Stepwise changes to a nanobody against Cytadhesion

The target is Cytadhesion from Operophtera brumata: MTSKIELVPKEIVALIPQFKGDKRLYHQDLYQRKCDYVIERYGNPGREEQNLYVFNVLTSKLTENAAALLSEREDVVTWSALKELLIQHFGDPRRSALTLS

The starting nanobody, numbered sequentially along the chain: QVQLVESGGGLVQPGGSLRLSCAASGITLSLGATGWYRQAPGKQRELVARSVVEDDPAYADSVKGRFTISRDNDKSTVYLQMNSLKPEDTAVYYCNINYFSRESGTMRNSWGQGTQVTVSS

Computed backbone of the complex, before any changes:
Amino acid sequence: MTSKIELVPKEIVALIPQFKGDKRLYHQDLYQRKCDYVIERYGNPGREEQNLYVFNVLTSKLTENAAALLSEREDVVTWSALKELLIQHFGDPRRSALTLS
Amino acid sequence: QVQLVESGGGLVQPGGSLRLSCAASGITLSLGATGWYRQAPGKQRELVARSVVEDDPAYADSVKGRFTISRDNDKSTVYLQMNSLKPEDTAVYYCNINYFSRESGTMRNSWGQGTQVTVSS
């Protein structure tokens, strides 16, 4: 193996709040903003094993309904796909008139 | 194809302990996410414990302090140590592993067949 995984520090992992898939959009918004930060800092285009590791760090904070939803989707393997799935299922935290169902 | 084989379930008295094992032959766990879910009759499957490499595990509130998830990457095995068992812990317990499949080039989400845990009063 020629690649070395850059671990996300425990202090940074702790800043990602748990998200259980409740209907309170501010919990989802906080989760998504922290995940955006972590993926930008620790993701690495072109390094698939690093990206899998970081993705799994983000998903480790999903519990209850959110974890169950993800567990049914083999095709969701990136943060951008997960973020879209969460918005589609639990709603858009920063709602706009253009996203009315 | 990855085969997940759970073991260690059974009948136990309240206050007892069980250790569940999940053998994940054919994959490397080091980068994967591992978890345990449970489902009681007539209820939705719920997360019990989940962990990622070297991060602190997440637990359902109802099992915190009583259950411990762990893994042995060299044996491709995931464990759930269950202590201070209560009748409400009665359920079928399922192992779940998310891993990158180099064969398919995709992330895979594999489930075991389940092992029954019964805590009888």

All structures and binding effects here are computed predictions that experiments would have to confirm.

1. Consider p.Gly32Asn + p.Val52Glu, in the binder's CDR1 and CDR2. Neither original residue has reliable contacts, because the starting design cannot be docked with confidence. The pair is predicted to worsen binding. The mutant's placement is also uncertain, so no structural reason can be given, and the start remains the parent sequence.

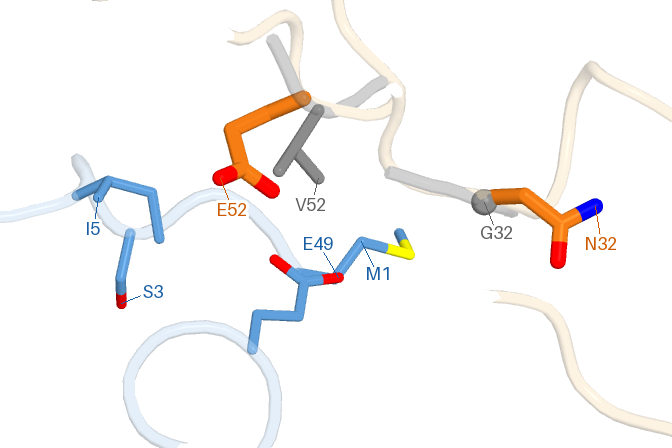
Position of p.Gly32Asn + p.Val52Glu near target Ile5 and Glu49, with the old binder laid onto the new pose, old side chains gray, new ones orange and target residues blue. Each close-up shows one of several predicted models, with close polar atoms joined by dashes; a bond that most other predictions lack is treated as absent in the text.

2. The changes p.Ala33Thr + p.Tyr99Arg + p.Asn109Ser span CDR1 and CDR3, again without known contacts. Introducing them lowers predicted affinity. The model still finds no convincing orientation to explain this, and the changes are dropped.

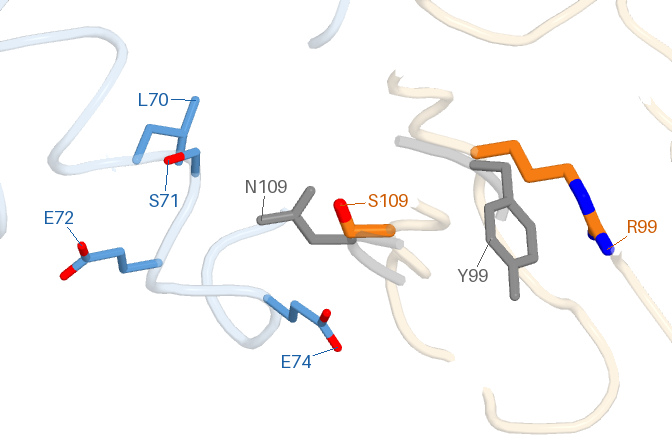
The p.Tyr99Arg and p.Asn109Ser sites with target Leu70, Ser71, Glu72 and Glu74.

3. In CDR3, p.Phe100Leu replaces an aromatic residue whose partners are unknown. This mutant should bind more tightly than the parent sequence, by prediction. A credible complex now emerges, with Leu100 lying against the target's helical Glu48 and Glu49. Leucine may fit along their side-chain carbons better than a rigid ring does. The mutant becomes the parent sequence.

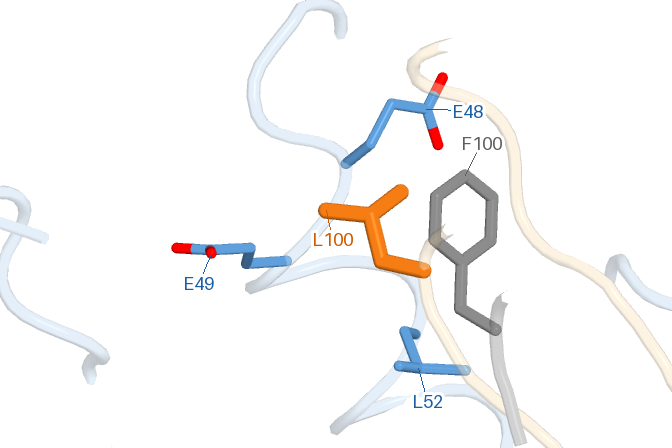
The p.Phe100Leu site with target Glu48, Glu49 and Leu52.

4. Next comes p.Tyr99His + p.Met107Ile + p.Asn109Arg, all in CDR3. Tyr99 grazes target Leu52, Met107 rests on target Asn51, Leu52 and Val77, and Asn109 meets target Glu74. In the model, the mutant looks like a better binder. His99 and Ile107 keep the same partners, while Arg109 packs against target Leu70 and Val77 and hydrogen-bonds to the backbone of Leu70 and Arg73. That reach plausibly outweighs a lost hydrogen bond between binder Arg50 and target Thr59, though no change is tested alone. All three are carried forward.

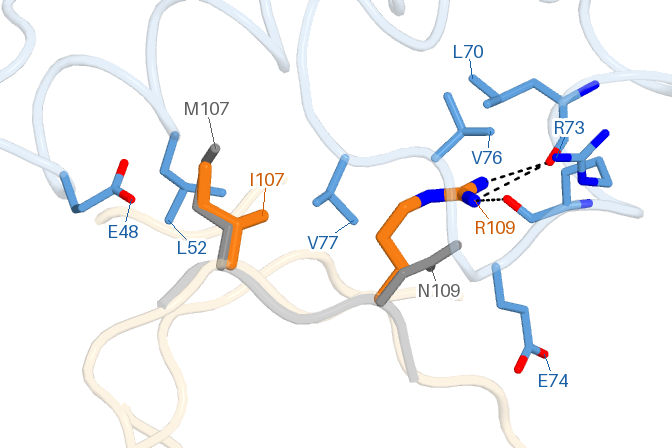
The p.Met107Ile and p.Asn109Arg sites with target Leu52, Leu70, Arg73, Glu74 and Val77.

5. The pair p.Asn98Arg + p.Leu100Val alters two CDR3 contacts: Asn98 hydrogen-bonds to target Asn56, and Leu100 covers target Glu48, Glu49 and Leu52. With both installed, the nanobody is expected to be a far inferior binder. It no longer docks convincingly. Arginine may be too long for the polar contact, valine too short for its patch, or both. Neither is kept.

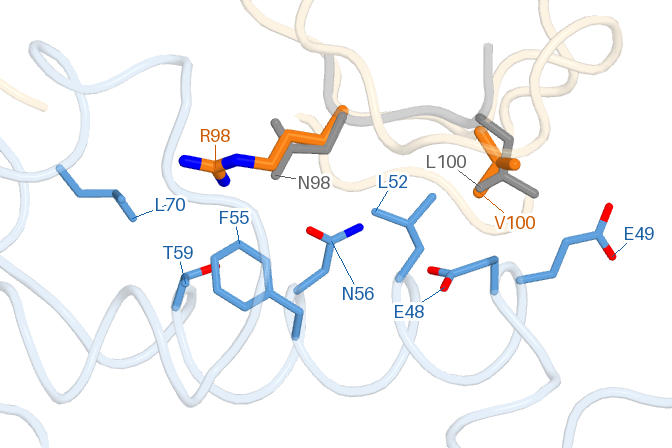
The p.Asn98Arg + p.Leu100Val sites with target Glu48, Glu49, Leu52 and Asn56.

6. In p.Arg50Lys + p.Arg109Ser, the binder gives up CDR2's arginine against target Ser60 and CDR3's arginine at target Leu70, Arg73 and Val77. Computed affinity decreases. Lys50 retains the Ser60 contact and hydrogen-bonds to target Thr59, but Ser109 reaches only target Glu74. Losing Arg109's backbone hydrogen bonds is the likelier cost, and the parent sequence stands.

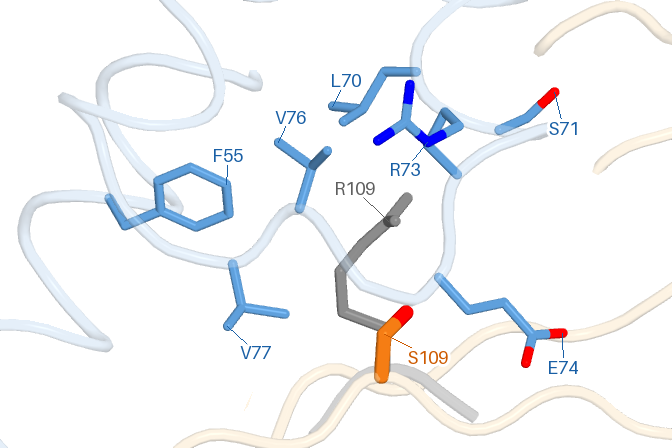
The p.Arg109Ser site with target Leu70, Arg73, Glu74 and Val77.

7. Consider p.Val53Tyr, at a CDR2 residue that leans on the target's Tyr53. It is predicted to leave binding about the same. The new ring keeps that contact and adds target Leu7, suggesting room for bulk but little reward for it. Valine stays.

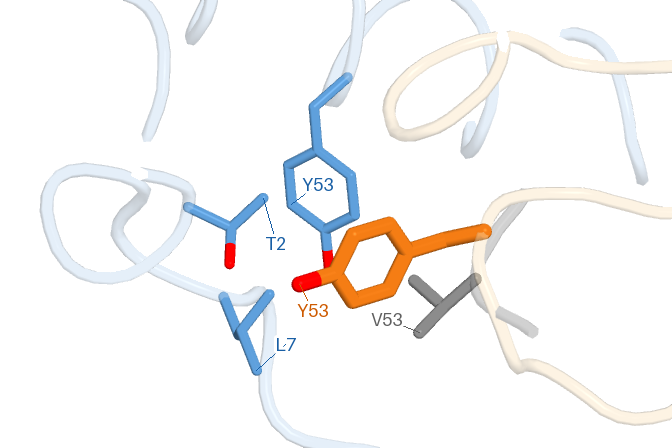
The binder's p.Val53Tyr site with target Leu7 and Tyr53.

8. The changes p.Ala33Leu + p.Val53Leu enlarge CDR1 and CDR2 residues that touch target Asn56 and Tyr53, respectively. Introducing them roughly maintains predicted affinity. Each leucine keeps its predecessor's partner, which may explain the tie, although binder Leu31 also gains target Leu52. The parent sequence is retained.

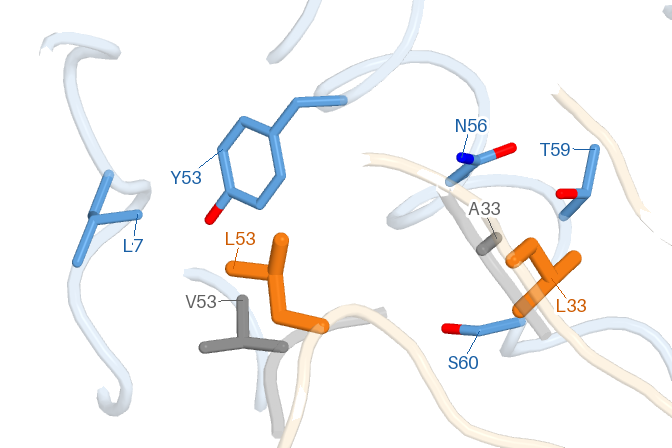
The p.Ala33Leu + p.Val53Leu sites with target Tyr53 and Asn56.

9. In p.Gly32Asp + p.Glu54Gly, CDR1's Gly32 only brushes target Asn56, and CDR2's Glu54 has no lasting partner. According to the prediction, this mutant should bind far more tightly. The new residues make only faint contacts, Asp32 with target Leu52 and Asn56, and Gly54 with target Lys10, Val13 and Tyr53. Their neighbors gain more: binder Leu31 packs against target Tyr53, binder Val53's backbone hydrogen-bonds to that tyrosine, and binder Arg50 bonds to target Leu62's backbone. The loops probably settle into a better fit, and this becomes the parent sequence.

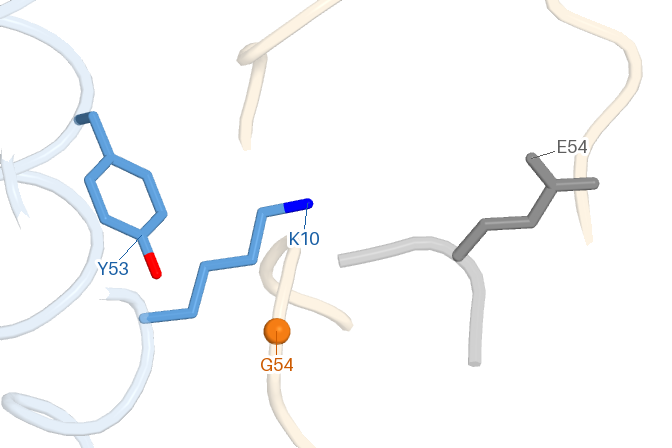
The p.Glu54Gly site with target Lys10 and Tyr53, the old binder laid onto the new pose.

10. The change p.Ile107Trp affects the CDR3 residue seated on the target's hydrophobic Leu52, Phe55 and Val77. The modelled mutant looks like a much worse binder. Tryptophan keeps those partners and adds target Asn51, but the hydrogen bonds from binder Arg50 to target Ser60 and from binder Val53 to target Tyr53 disappear. The large ring may shift the whole nanobody, at a cost that a new salt bridge between binder Asp56 and target Lys10 does not repay. Isoleucine stays.

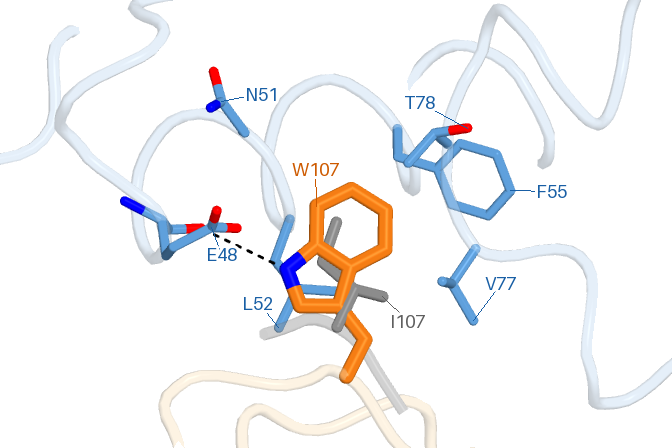
The p.Ile107Trp site with target Asn51, Leu52, Phe55 and Val77.

11. With p.Val52Leu, attention moves to a CDR2 residue packed against target Asn56, Val57 and Ser60. Once it is installed, the nanobody is expected to be an equivalent binder. The leucine trades Ser60 for target Tyr53, apparently an even exchange, while binder Arg109 slips off target Phe55. The change is not adopted.

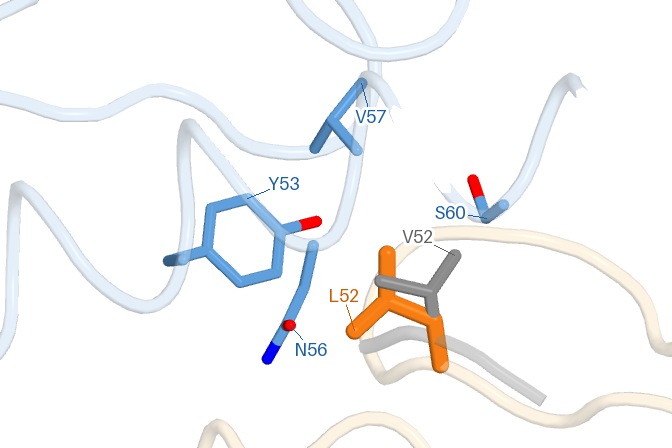
The p.Val52Leu site with target Tyr53, Asn56, Val57 and Ser60.

12. Now take p.Val53Leu + p.Asp55Met + p.Gly105Lys. Binder Val53 packs and hydrogen-bonds with target Tyr53, CDR2's Asp55 touches target Val13 and forms a salt bridge with Lys61, and CDR3's Gly105 skims target Glu48. Predicted affinity falls. Met55 spreads over target Val13, Val57 and Ser60, and Lys105 meets Glu48, but the salt bridge and position 53's hydrogen bond are gone. Those polar losses may outweigh the added packing. The mutant is discarded.

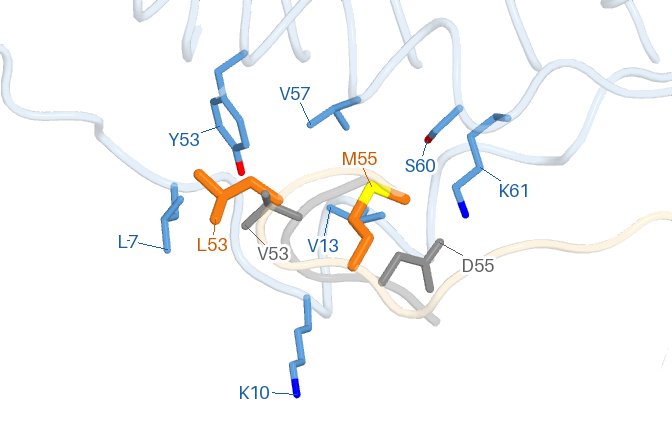
The p.Val53Leu and p.Asp55Met sites with target Val13, Tyr53, Val57 and Lys61.

13. Consider p.Ser30Arg, at a CDR1 position with no stable target contact. It tends to leave computed binding unchanged. Arg30 forms a salt bridge with target Glu49, but such pairs often gain little where water competes for the charges. Serine stays.

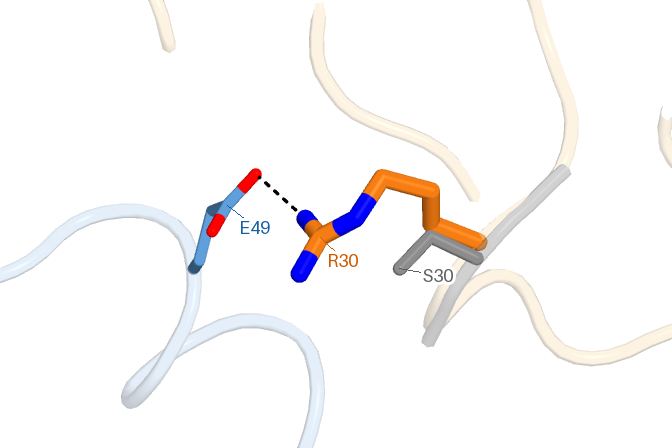
The p.Ser30Arg site with target Glu49.

14. In p.Asp32Ser + p.Ala33Leu + p.Val53Leu, binder Asp32 lightly touches target Leu52 and Asn56, Ala33 rests on Asn56, and Val53 engages target Tyr53. Introducing the trio sharply lowers predicted affinity. Ser32 merely grazes Asn56, Leu33 extends to target Thr59 and Ser60, and Leu53 abandons the tyrosine for target Leu7. Since the leucines were tolerated in an earlier parent sequence, suspicion falls on the serine. None is kept.

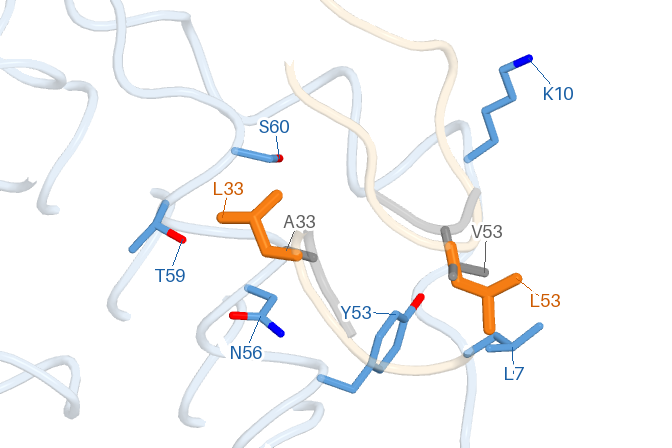
The p.Ala33Leu and p.Val53Leu sites with target Leu7, Tyr53, Asn56, Thr59 and Ser60.

15. The pair p.Ala33Leu + p.Val53Leu returns, replacing the same contacts with target Asn56 and Tyr53 but leaving binder Asp32 intact. This mutant is predicted to bind about as well as the parent sequence, which stays in place. Leu33 again reaches target Thr59 and Ser60, while Leu53 touches target Pro9 and preserves the backbone hydrogen bond. The previous mutant differs only at position 32, so aspartate matters alongside these leucines. Its sparse contacts do not explain why, but it may help shape CDR1.

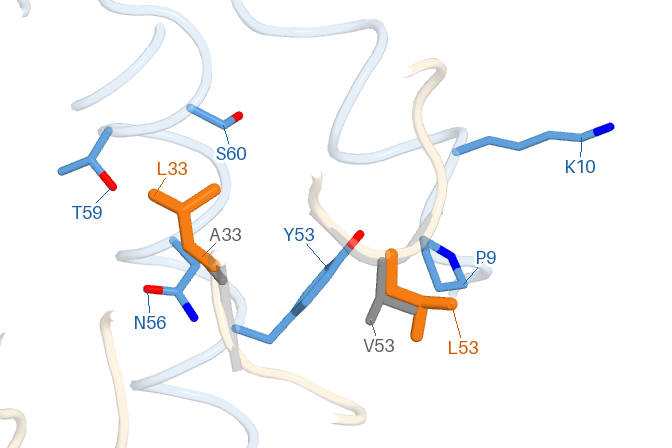
The p.Ala33Leu + p.Val53Leu sites with target Pro9, Tyr53, Asn56, Thr59 and Ser60.

16. The changes p.Leu31Asp + p.Val53Leu + p.Leu100Phe involve every CDR. Binder Leu31 packs against target Glu49 and Tyr53 and bonds through its backbone to Asn56, Val53 holds target Tyr53, and Leu100 spans target Glu48, Glu49 and Leu52. In the model, the mutant looks like a far worse binder. Asp31 barely reaches Asn56, Phe100 retains only Glu48, and Leu53 packs against target Leu7 and Tyr53 without its hydrogen bond. Lost nonpolar packing at 31 and 100, with a new negative charge near Glu49, could account for this. The mutant is dropped.

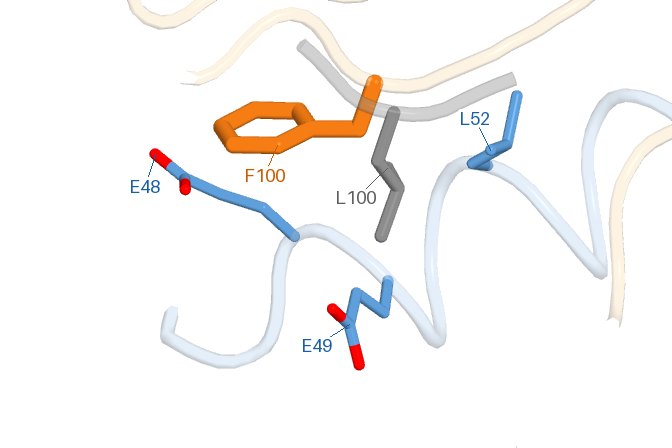
The p.Leu100Phe site with target Glu48, Glu49 and Leu52.

17. The change p.Val52Ile adds one carbon to the binder residue contacting target Asn56, Val57 and Ser60. With it installed, the binder is predicted to be equivalent. Isoleucine keeps the same partners, probably because it shares valine's branching, though neighboring Val53 loses its packing against target Tyr53. The parent sequence is unchanged.

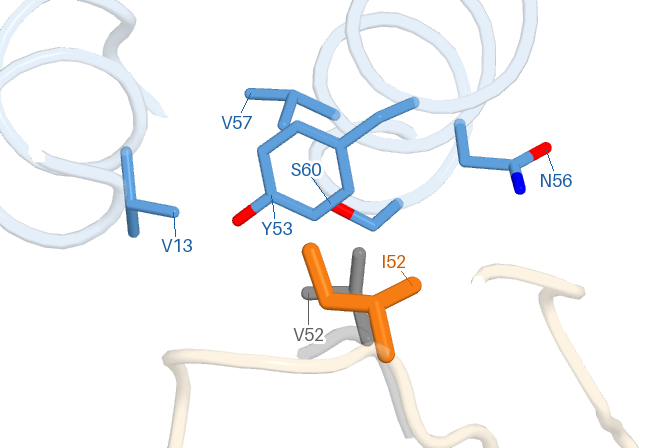
The p.Val52Ile site with target Asn56, Val57 and Ser60.

18. In p.Val52Leu + p.Val53Leu, the first valine lies on target Asn56, Val57 and Ser60, and the second on target Tyr53. Computed affinity is maintained. Binder Leu52 swaps Ser60 for Tyr53, and Leu53 keeps only its backbone hydrogen bond. These positions seem to tolerate modestly larger aliphatic groups without profiting, and the valines remain.

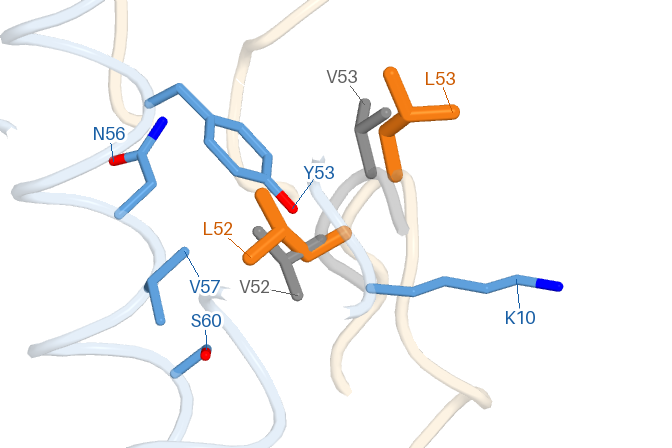
The p.Val52Leu + p.Val53Leu sites with target Tyr53, Asn56, Val57 and Ser60.

19. Consider p.Leu100Val + p.Arg109Pro. Binder Leu100 covers target Glu48, Glu49 and Leu52, while Arg109 packs against target Phe55, Leu70 and Val77 and bonds to the backbone of Leu70 and Arg73. The pair is predicted to worsen binding greatly. Val100 keeps only Leu52, and Pro109, which cannot donate hydrogen bonds, touches target Glu74 and Val77. Binder Asn98 also trades its side-chain hydrogen bond to target Asn56 for a backbone one. Both CDR3 anchors probably loosen, despite a new salt bridge from binder Arg102 to target Glu49, and neither change is kept.

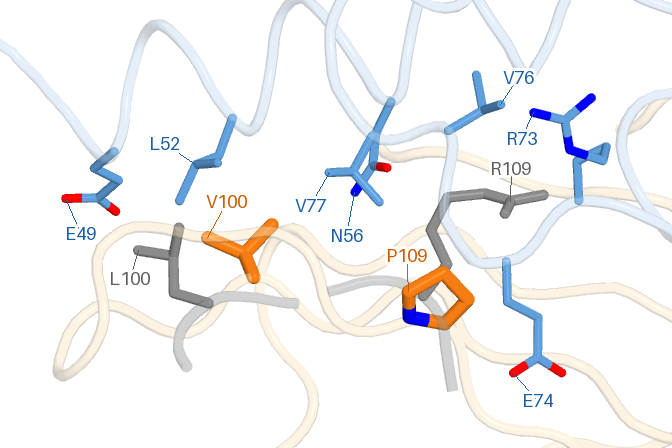
The p.Leu100Val + p.Arg109Pro sites with target Glu49, Leu52, Arg73, Glu74 and Val77.

The best design is mutant 9, which carries p.Gly32Asp + p.Glu54Gly + p.Tyr99His + p.Phe100Leu + p.Met107Ile + p.Asn109Arg, docks confidently and is predicted to bind far better than the start: QVQLVESGGGLVQPGGSLRLSCAASGITLSLDATGWYRQAPGKQRELVARSVVGDDPAYADSVKGRFTISRDNDKSTVYLQMNSLKPEDTAVYYCNINHLSRESGTIRRSWGQGTQVTVSS

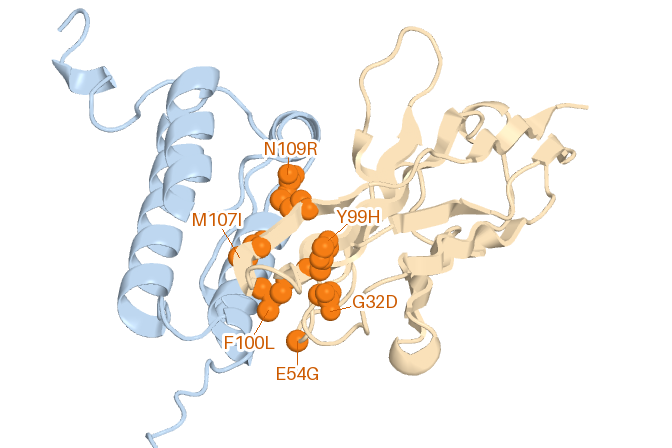
The final complex, with the target pale blue, the binder pale orange and side chains that differ from the start as orange spheres.

The predictions favor a binder that covers the target's helix from Glu48 to Lys61 with medium-sized aliphatic residues: Leu100 on Glu48, Glu49 and Leu52, Ile107 on Leu52, Phe55 and Val77, and Leu31 on Glu49 and Tyr53. Polar anchors complete the fit. Binder Arg109 and Arg50 reach the target's backbone at Leu70 and Arg73 and at Ser60 and Leu62, respectively, while binder Asn98 bonds to target Asn56 and binder Asp55 pairs with target Lys61. The models also favor Asp32 with Gly54, apparently for loop shape more than direct contact.

Binder positions 33, 52 and 53 accept somewhat larger nonpolar side chains without a predicted gain, and an extra salt bridge from position 30 adds little. The predictions argue against aromatic bulk at 100 or 107 and, from combined changes, against shortening Leu100 or Arg109, placing an acid at 31, or replacing Asp32, Asp55 or Asn98.